# A nanobody against a BclA C-terminal domain

The target was a BclA C-terminal domain-containing protein from Oscillospiraceae.

Target sequence: MEFDRNALSYGTDISHTAGSSDFTINQPGVYSVQFHGVLSPADSDSFPANIVTSLESDGSIVPGASVPYNFQSAGDSTPQSFSVPLVVSKAPTTLQVVPTGSGYQASAIALDITRLGDIPT

Starting nanobody (VHH): QVQLVESGGGLVQPGGSLRLSCVDSRSLEGRVIMNWYRQAPGKERELVAALYIEHEPDYADSVKGRFTISRDNAKNTVYLQMRDLKPEDTAVYYCNLYGSRRYRDAPWGQGTQVTVSS

The site spanned target strands carrying Asn50, Val52, Glu56, Pro68 and Thr100, along with nearby loops, including the stretch from Asp58 to Ala65. Numbering is sequential along each chain and follows no antibody scheme. All structures and binding effects described here were predicted by computation, and none was measured.

## CDR1 and the strands around target Asn50

Trial 1 made N35D in the starting design, where binder Asn35 hydrogen-bonded to target Asn50. For binding, the substitution was predicted to be detrimental, and it was dropped. Asp35 kept a hydrogen bond to the same partner, so the cost may have come from placing a charge in the interface.

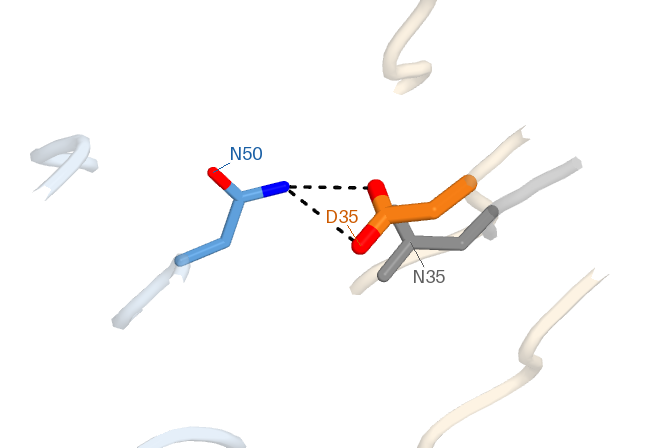
N35D beside target Asn50, with the old side chain gray, the new one orange and the target blue. In every panel, a dashed line is a polar contact in that particular model; only those that persist from model to model count as bonds in the text.

Trial 2, N35L, replaced the same hydrogen-bonding amide with a hydrocarbon. Afterward the binder likely bound far more loosely. No reliable pose emerged, but leucine cannot hydrogen-bond through its side chain and plausibly left target Asn50 short of a partner.

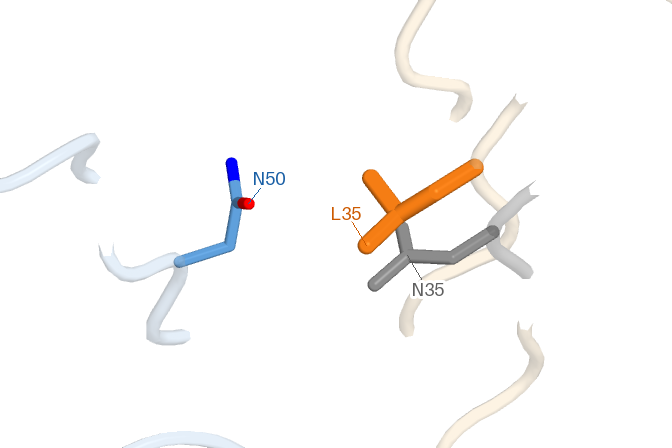
N35L beside target Asn50.

Trial 3 was N35F+D58Y+S100A. Besides the bond from Asn35, binder Asp58 had grazed target Asn70, and binder Ser100 target Glu56. Modelling suggested that the set severely hindered recognition. The binder could not be placed with confidence; losing Asn35 was a likely cause, though the three effects were inseparable.

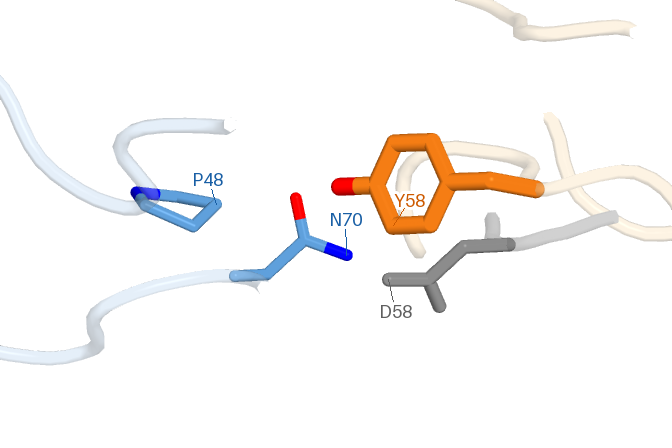
D58Y with target Pro48 and Asn70.

Trial 4 was N35L+Y52W+R101P. Binder Tyr52, like Asn35, had hydrogen-bonded to target Asn50, and it also rested on target Val52 and Pro68, while binder Arg101 only brushed target Gln96. The predicted result was a large loss of binding, with no dependable pose. N35L had done similar damage alone, so little could be learned about its companions.

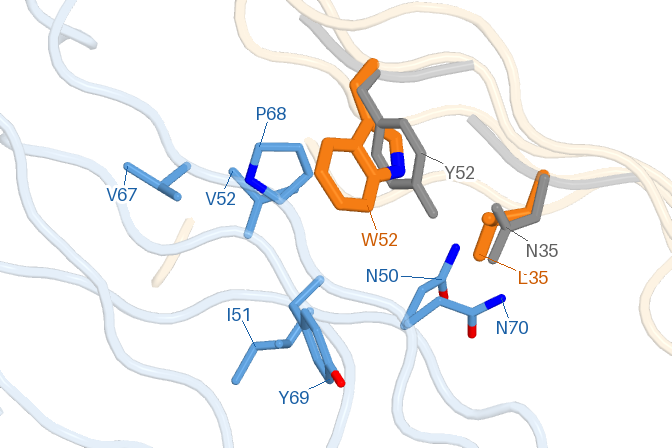
Y52W and N35L laid onto the earlier design's pose, near target Asn50, Val52 and Pro68.

Trial 5 made V32E, changing a valine that lay against target Val52 and Thr100. This was computed to be strongly detrimental to binding, and the starting design remained the current lead. The pose became uncertain, probably because a carboxylate sheds water at great cost and gains little from a largely nonpolar patch.

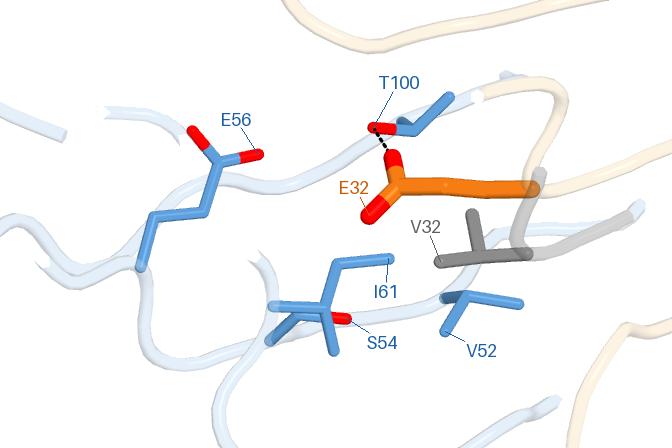
V32E among target Val52, Ser54, Glu56, Ile61 and Thr100.

Trial 6 tested M34L, at a methionine with no lasting target contact. The binder likely bound about as before, and the substitution was not kept. Leu34 made no stable contact either, consistent with a side chain facing the nanobody's core.

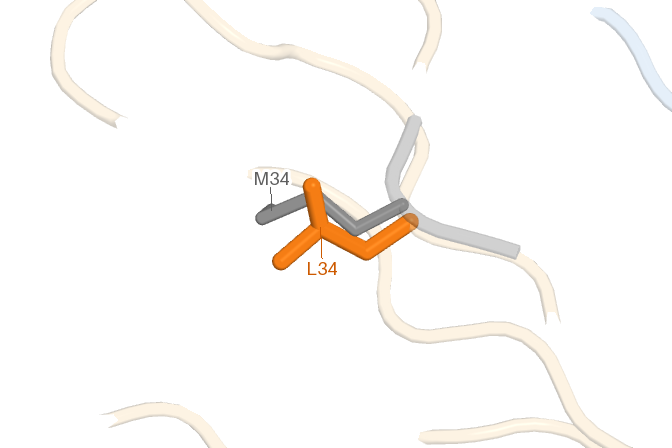
M34L, with no target residue near enough to be drawn.

## Around target Thr100, Ile61 and Asn50

Trial 7 introduced Y98R in CDR3, where the tyrosine had only skimmed target Thr100. The model suggested enhanced recognition, and this variant became the current lead. Arg98 lay against target Gly101 and hydrogen-bonded to its backbone. Binder Arg101 also gained a hydrogen bond to target Gln96, and binder Arg102 settled against target Gly59. A long, flexible donor may have reached backbone that the rigid ring could not.

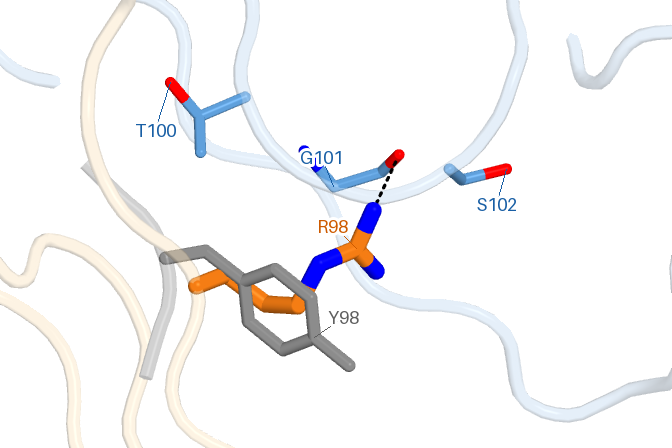
Y98R with target Thr100, Gly101 and Ser102.

Trial 8 made I53L in CDR2, at a residue leaning on target Ile61. Taking it on was expected to weaken binding, so Ile53 stayed. Leucine touched the same partner, and the contacts did not explain the difference.

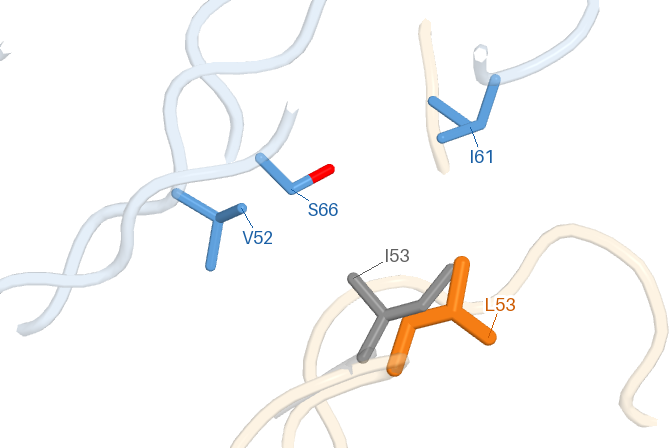
I53L with target Val52, Ile61 and Ser66.

Trial 9, I33M, altered a residue nestled against target Asn50, Ile51 and Val52. As far as predicted binding went, it was neutral and was not adopted. Met33 lost target Ile51, and binder Tyr52 stopped packing against target Asn50. In return, binder Val32 reached target Ile61 and binder Leu47 reached target Asn50, so gains and losses may have cancelled.

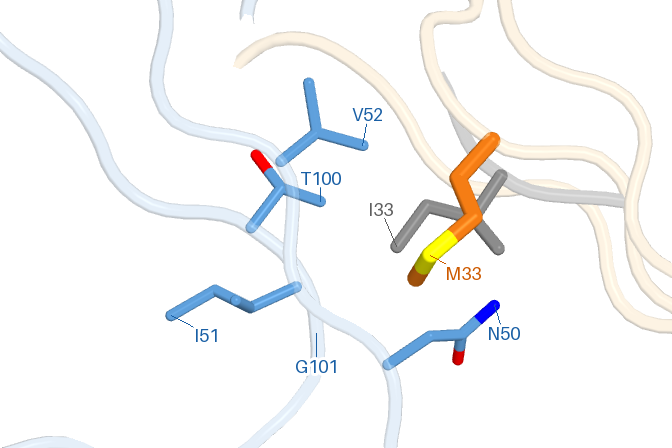
I33M with target Asn50, Ile51, Val52 and Thr100.

Trial 10 tested N35Y, again replacing the asparagine bonded to target Asn50. After this substitution the binder likely bound much more loosely than the current lead. Tyr35 both hydrogen-bonded to and pressed against target Asn50, but binder Val32 lost target Thr100, and binder Ile33 lost target Asn50 and Ile51. The ring probably crowded its neighbors away. With the earlier variants, this suggested that position 35 needed to be compact, polar and uncharged.

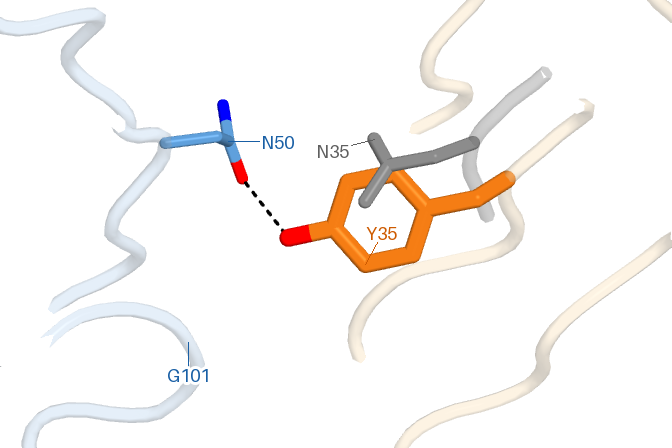
N35Y with target Asn50 and Gly101.

## CDR3 near target Glu56 and Gly59

Trial 11 made R101T, removing an arginine that hydrogen-bonded to target Gln96. Modelling indicated better recognition, and R101T joined Y98R in the current lead. Thr101 hydrogen-bonded to target Glu56 through both backbone and side chain, and binder Ser100 bonded to the backbone of target Gly59. Binder Val32 and Ile33 gained packing with target Ile61 and Thr100, respectively, although binder Arg98 lost its hold on target Gly101. The short hydroxyl side chain seemed to let CDR3 sit closer to Glu56 and the adjoining target loop.

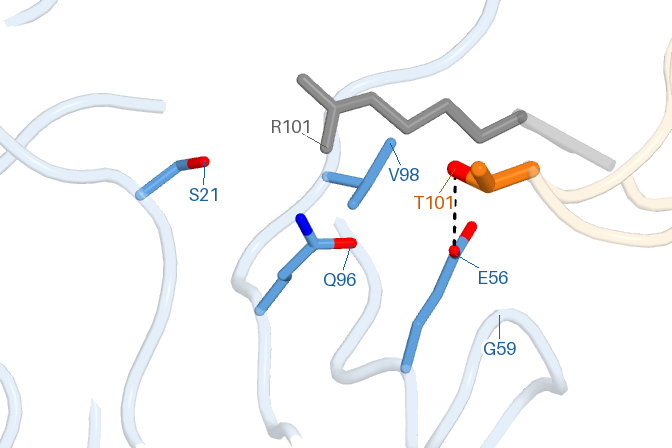
R101T with target Glu56, Gly59, Gln96 and Val98.

Trial 12 combined E54L+G99R+T101P. Binder Glu54 had touched target Pro63 and bonded to the backbone of target Gly64, binder Gly99 had grazed target Thr100, and Thr101 had held target Glu56. The expected result was a loss of binding, and the set was discarded.

The pose shifted: Leu54 met target Ile61, Arg99 paired backbones with target Gly101, and Pro101 rested on target Pro99, Thr100 and Tyr104. Binder Arg31 gained a salt bridge to target Glu56, but binder Val32 lost target Val52, Ile61 and Thr100. The new contacts apparently did not repay the lost packing and hydrogen bonds, though no single substitution could be blamed.

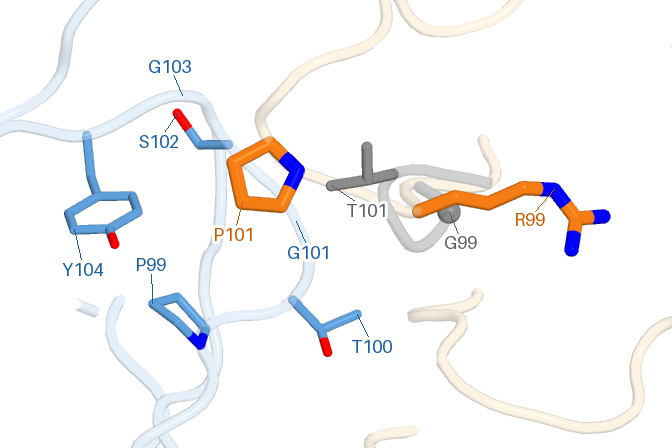
T101P and G99R, with the old binder laid onto the new pose, near target Pro99, Thr100, Gly101 and Tyr104.

Trial 13 tested R102M, where the arginine lay against target Gly59 and shared a backbone-to-backbone hydrogen bond with it. The substitution was predicted to be neutral for binding, and Arg102 was retained. Met102 preserved both interactions, suggesting that charge mattered little here.

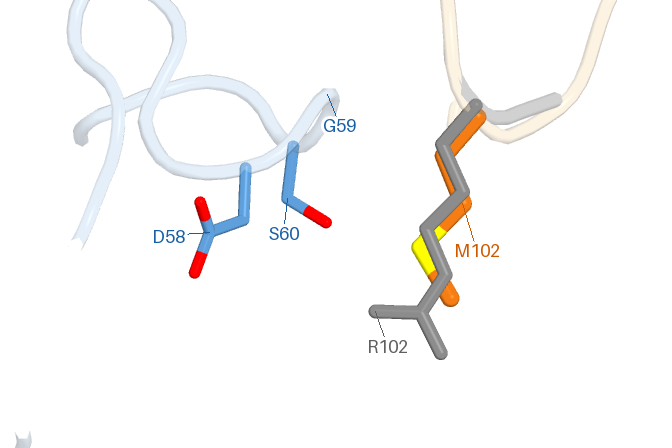
R102M with target Asp58, Gly59 and Ser60.

## Across the three CDRs

Trial 14 was V32W+N35L+Y52N. Binder Val32 had covered target Val52, Ile61 and Thr100, while Asn35 and Tyr52 both bonded to target Asn50, the tyrosine also contacting target Val52 and Pro68. The binder likely bound far more weakly afterward, and no trustworthy pose was found. N35L could have sufficed, though added bulk at 32 and a missing ring at 52 may have contributed.

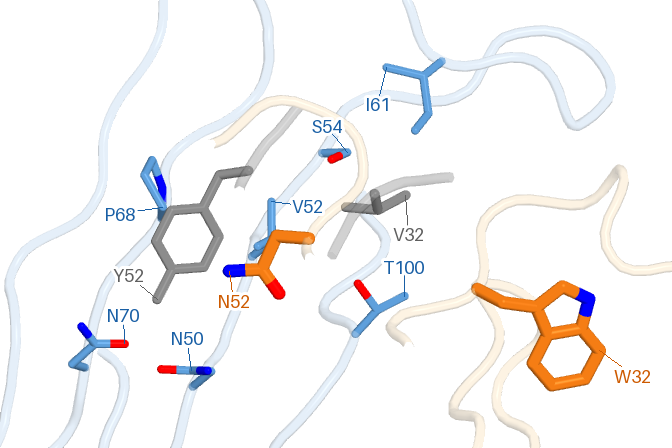
Y52N and V32W with target Asn50, Val52, Ile61, Pro68 and Thr100.

Trial 15, T101W, replaced the threonine bonded to target Glu56. The model suggested that this hindered recognition, so Thr101 stayed. Trp101 leaned on target Gly59 without those bonds. Binder Arg98 regained contact with target Gly101, but binder Ser100 lost target Gly59 and Ile61, and binder Ile33 lost target Thr100. Like arginine, tryptophan was perhaps too large for the close approach that threonine allowed.

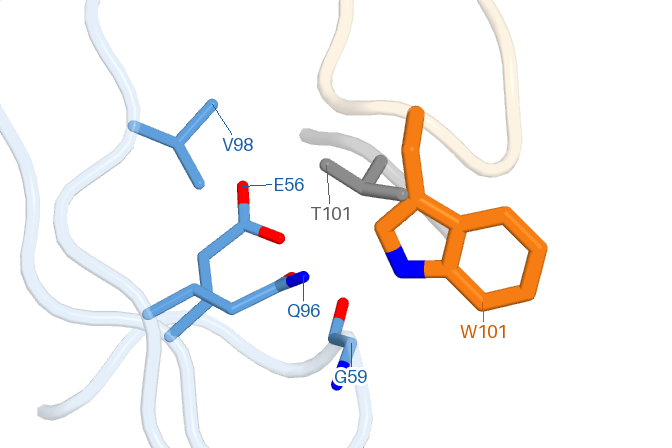
T101W with target Glu56, Gly59, Gln96 and Val98.

Trial 16, N35Q+Y52W+T101H, changed both hydrogen-bond partners of target Asn50 and the partner of target Glu56. Adopting it was predicted to bring a large loss of binding, and the current lead stood. The complex had no reliable pose. All three new side chains could still form hydrogen bonds in principle, but each was larger, so poor fit was a plausible cause.

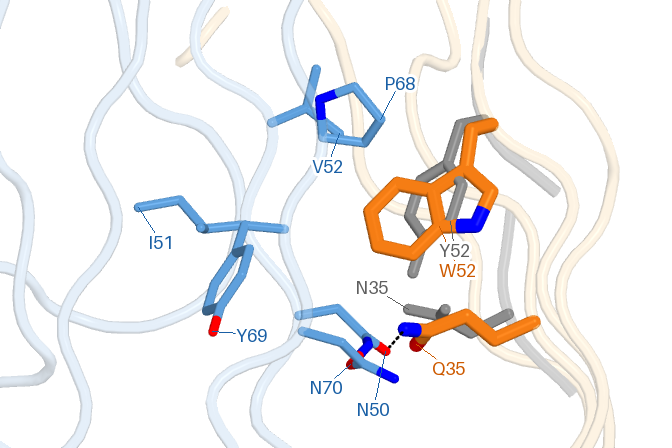
Y52W and N35Q with target Asn50, Val52 and Pro68.

Trial 17 was R31I+M34L+D58E. Binder Arg31 and Met34 had no persistent target contact, and binder Asp58 only brushed target Asn70. For binding, the combination was predicted to be beneficial, and it became the current lead. Ile31 and Leu34 still lacked stable contacts, and Glu58 remained marginal. Elsewhere, binder Arg98 again met target Gly101, and binder Arg102 hydrogen-bonded to the backbone of target Asp58. The benefit seemed indirect and could not be assigned to one substitution; M34L alone had been neutral in the starting design.

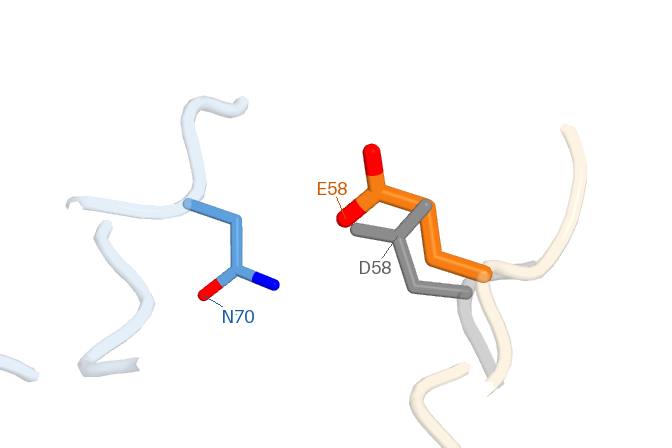
D58E beside target Asn70.

## The whole interface

The best design carried R31I+M34L+D58E+Y98R+R101T. It was predicted to bind far better than the start, with a confidently modelled interface.

Final sequence: QVQLVESGGGLVQPGGSLRLSCVDSRSLEGIVILNWYRQAPGKERELVAALYIEHEPEYADSVKGRFTISRDNAKNTVYLQMRDLKPEDTAVYYCNLRGSTRYRDAPWGQGTQVTVSS

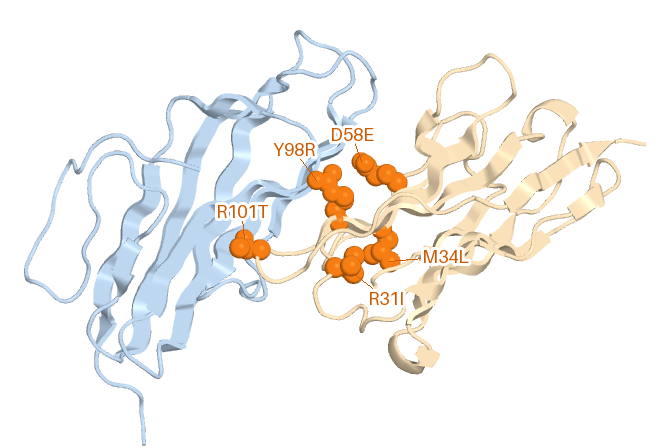
The final complex, with the target pale blue, the binder pale orange and side chains that differ from the start as orange spheres.

The predictions favored a nonpolar center, with binder Val32 and Ile33 over target Val52 and Thr100 and binder Ile53 against target Ile61. Methionine was tolerated at 33, whereas leucine was poorer at 53. Beside this patch, they favored the small, neutral amide of binder Asn35 facing target Asn50. Binder Tyr52 shared that partner, and binder Glu54 and His55 bonded to the target backbone at Gly64 and Ser66, though none of these three was varied alone.

In CDR3, the predictions favored arginine at 98 near target Gly101, a small hydroxyl side chain at 101 for target Glu56, and hydrogen bonds from positions 100 and 102 to the backbone around target Gly59. They argued against a negative charge at 32, against charge, bulk or pure hydrocarbon at 35, against large side chains at 101, and against new contacts gained at the expense of the central packing.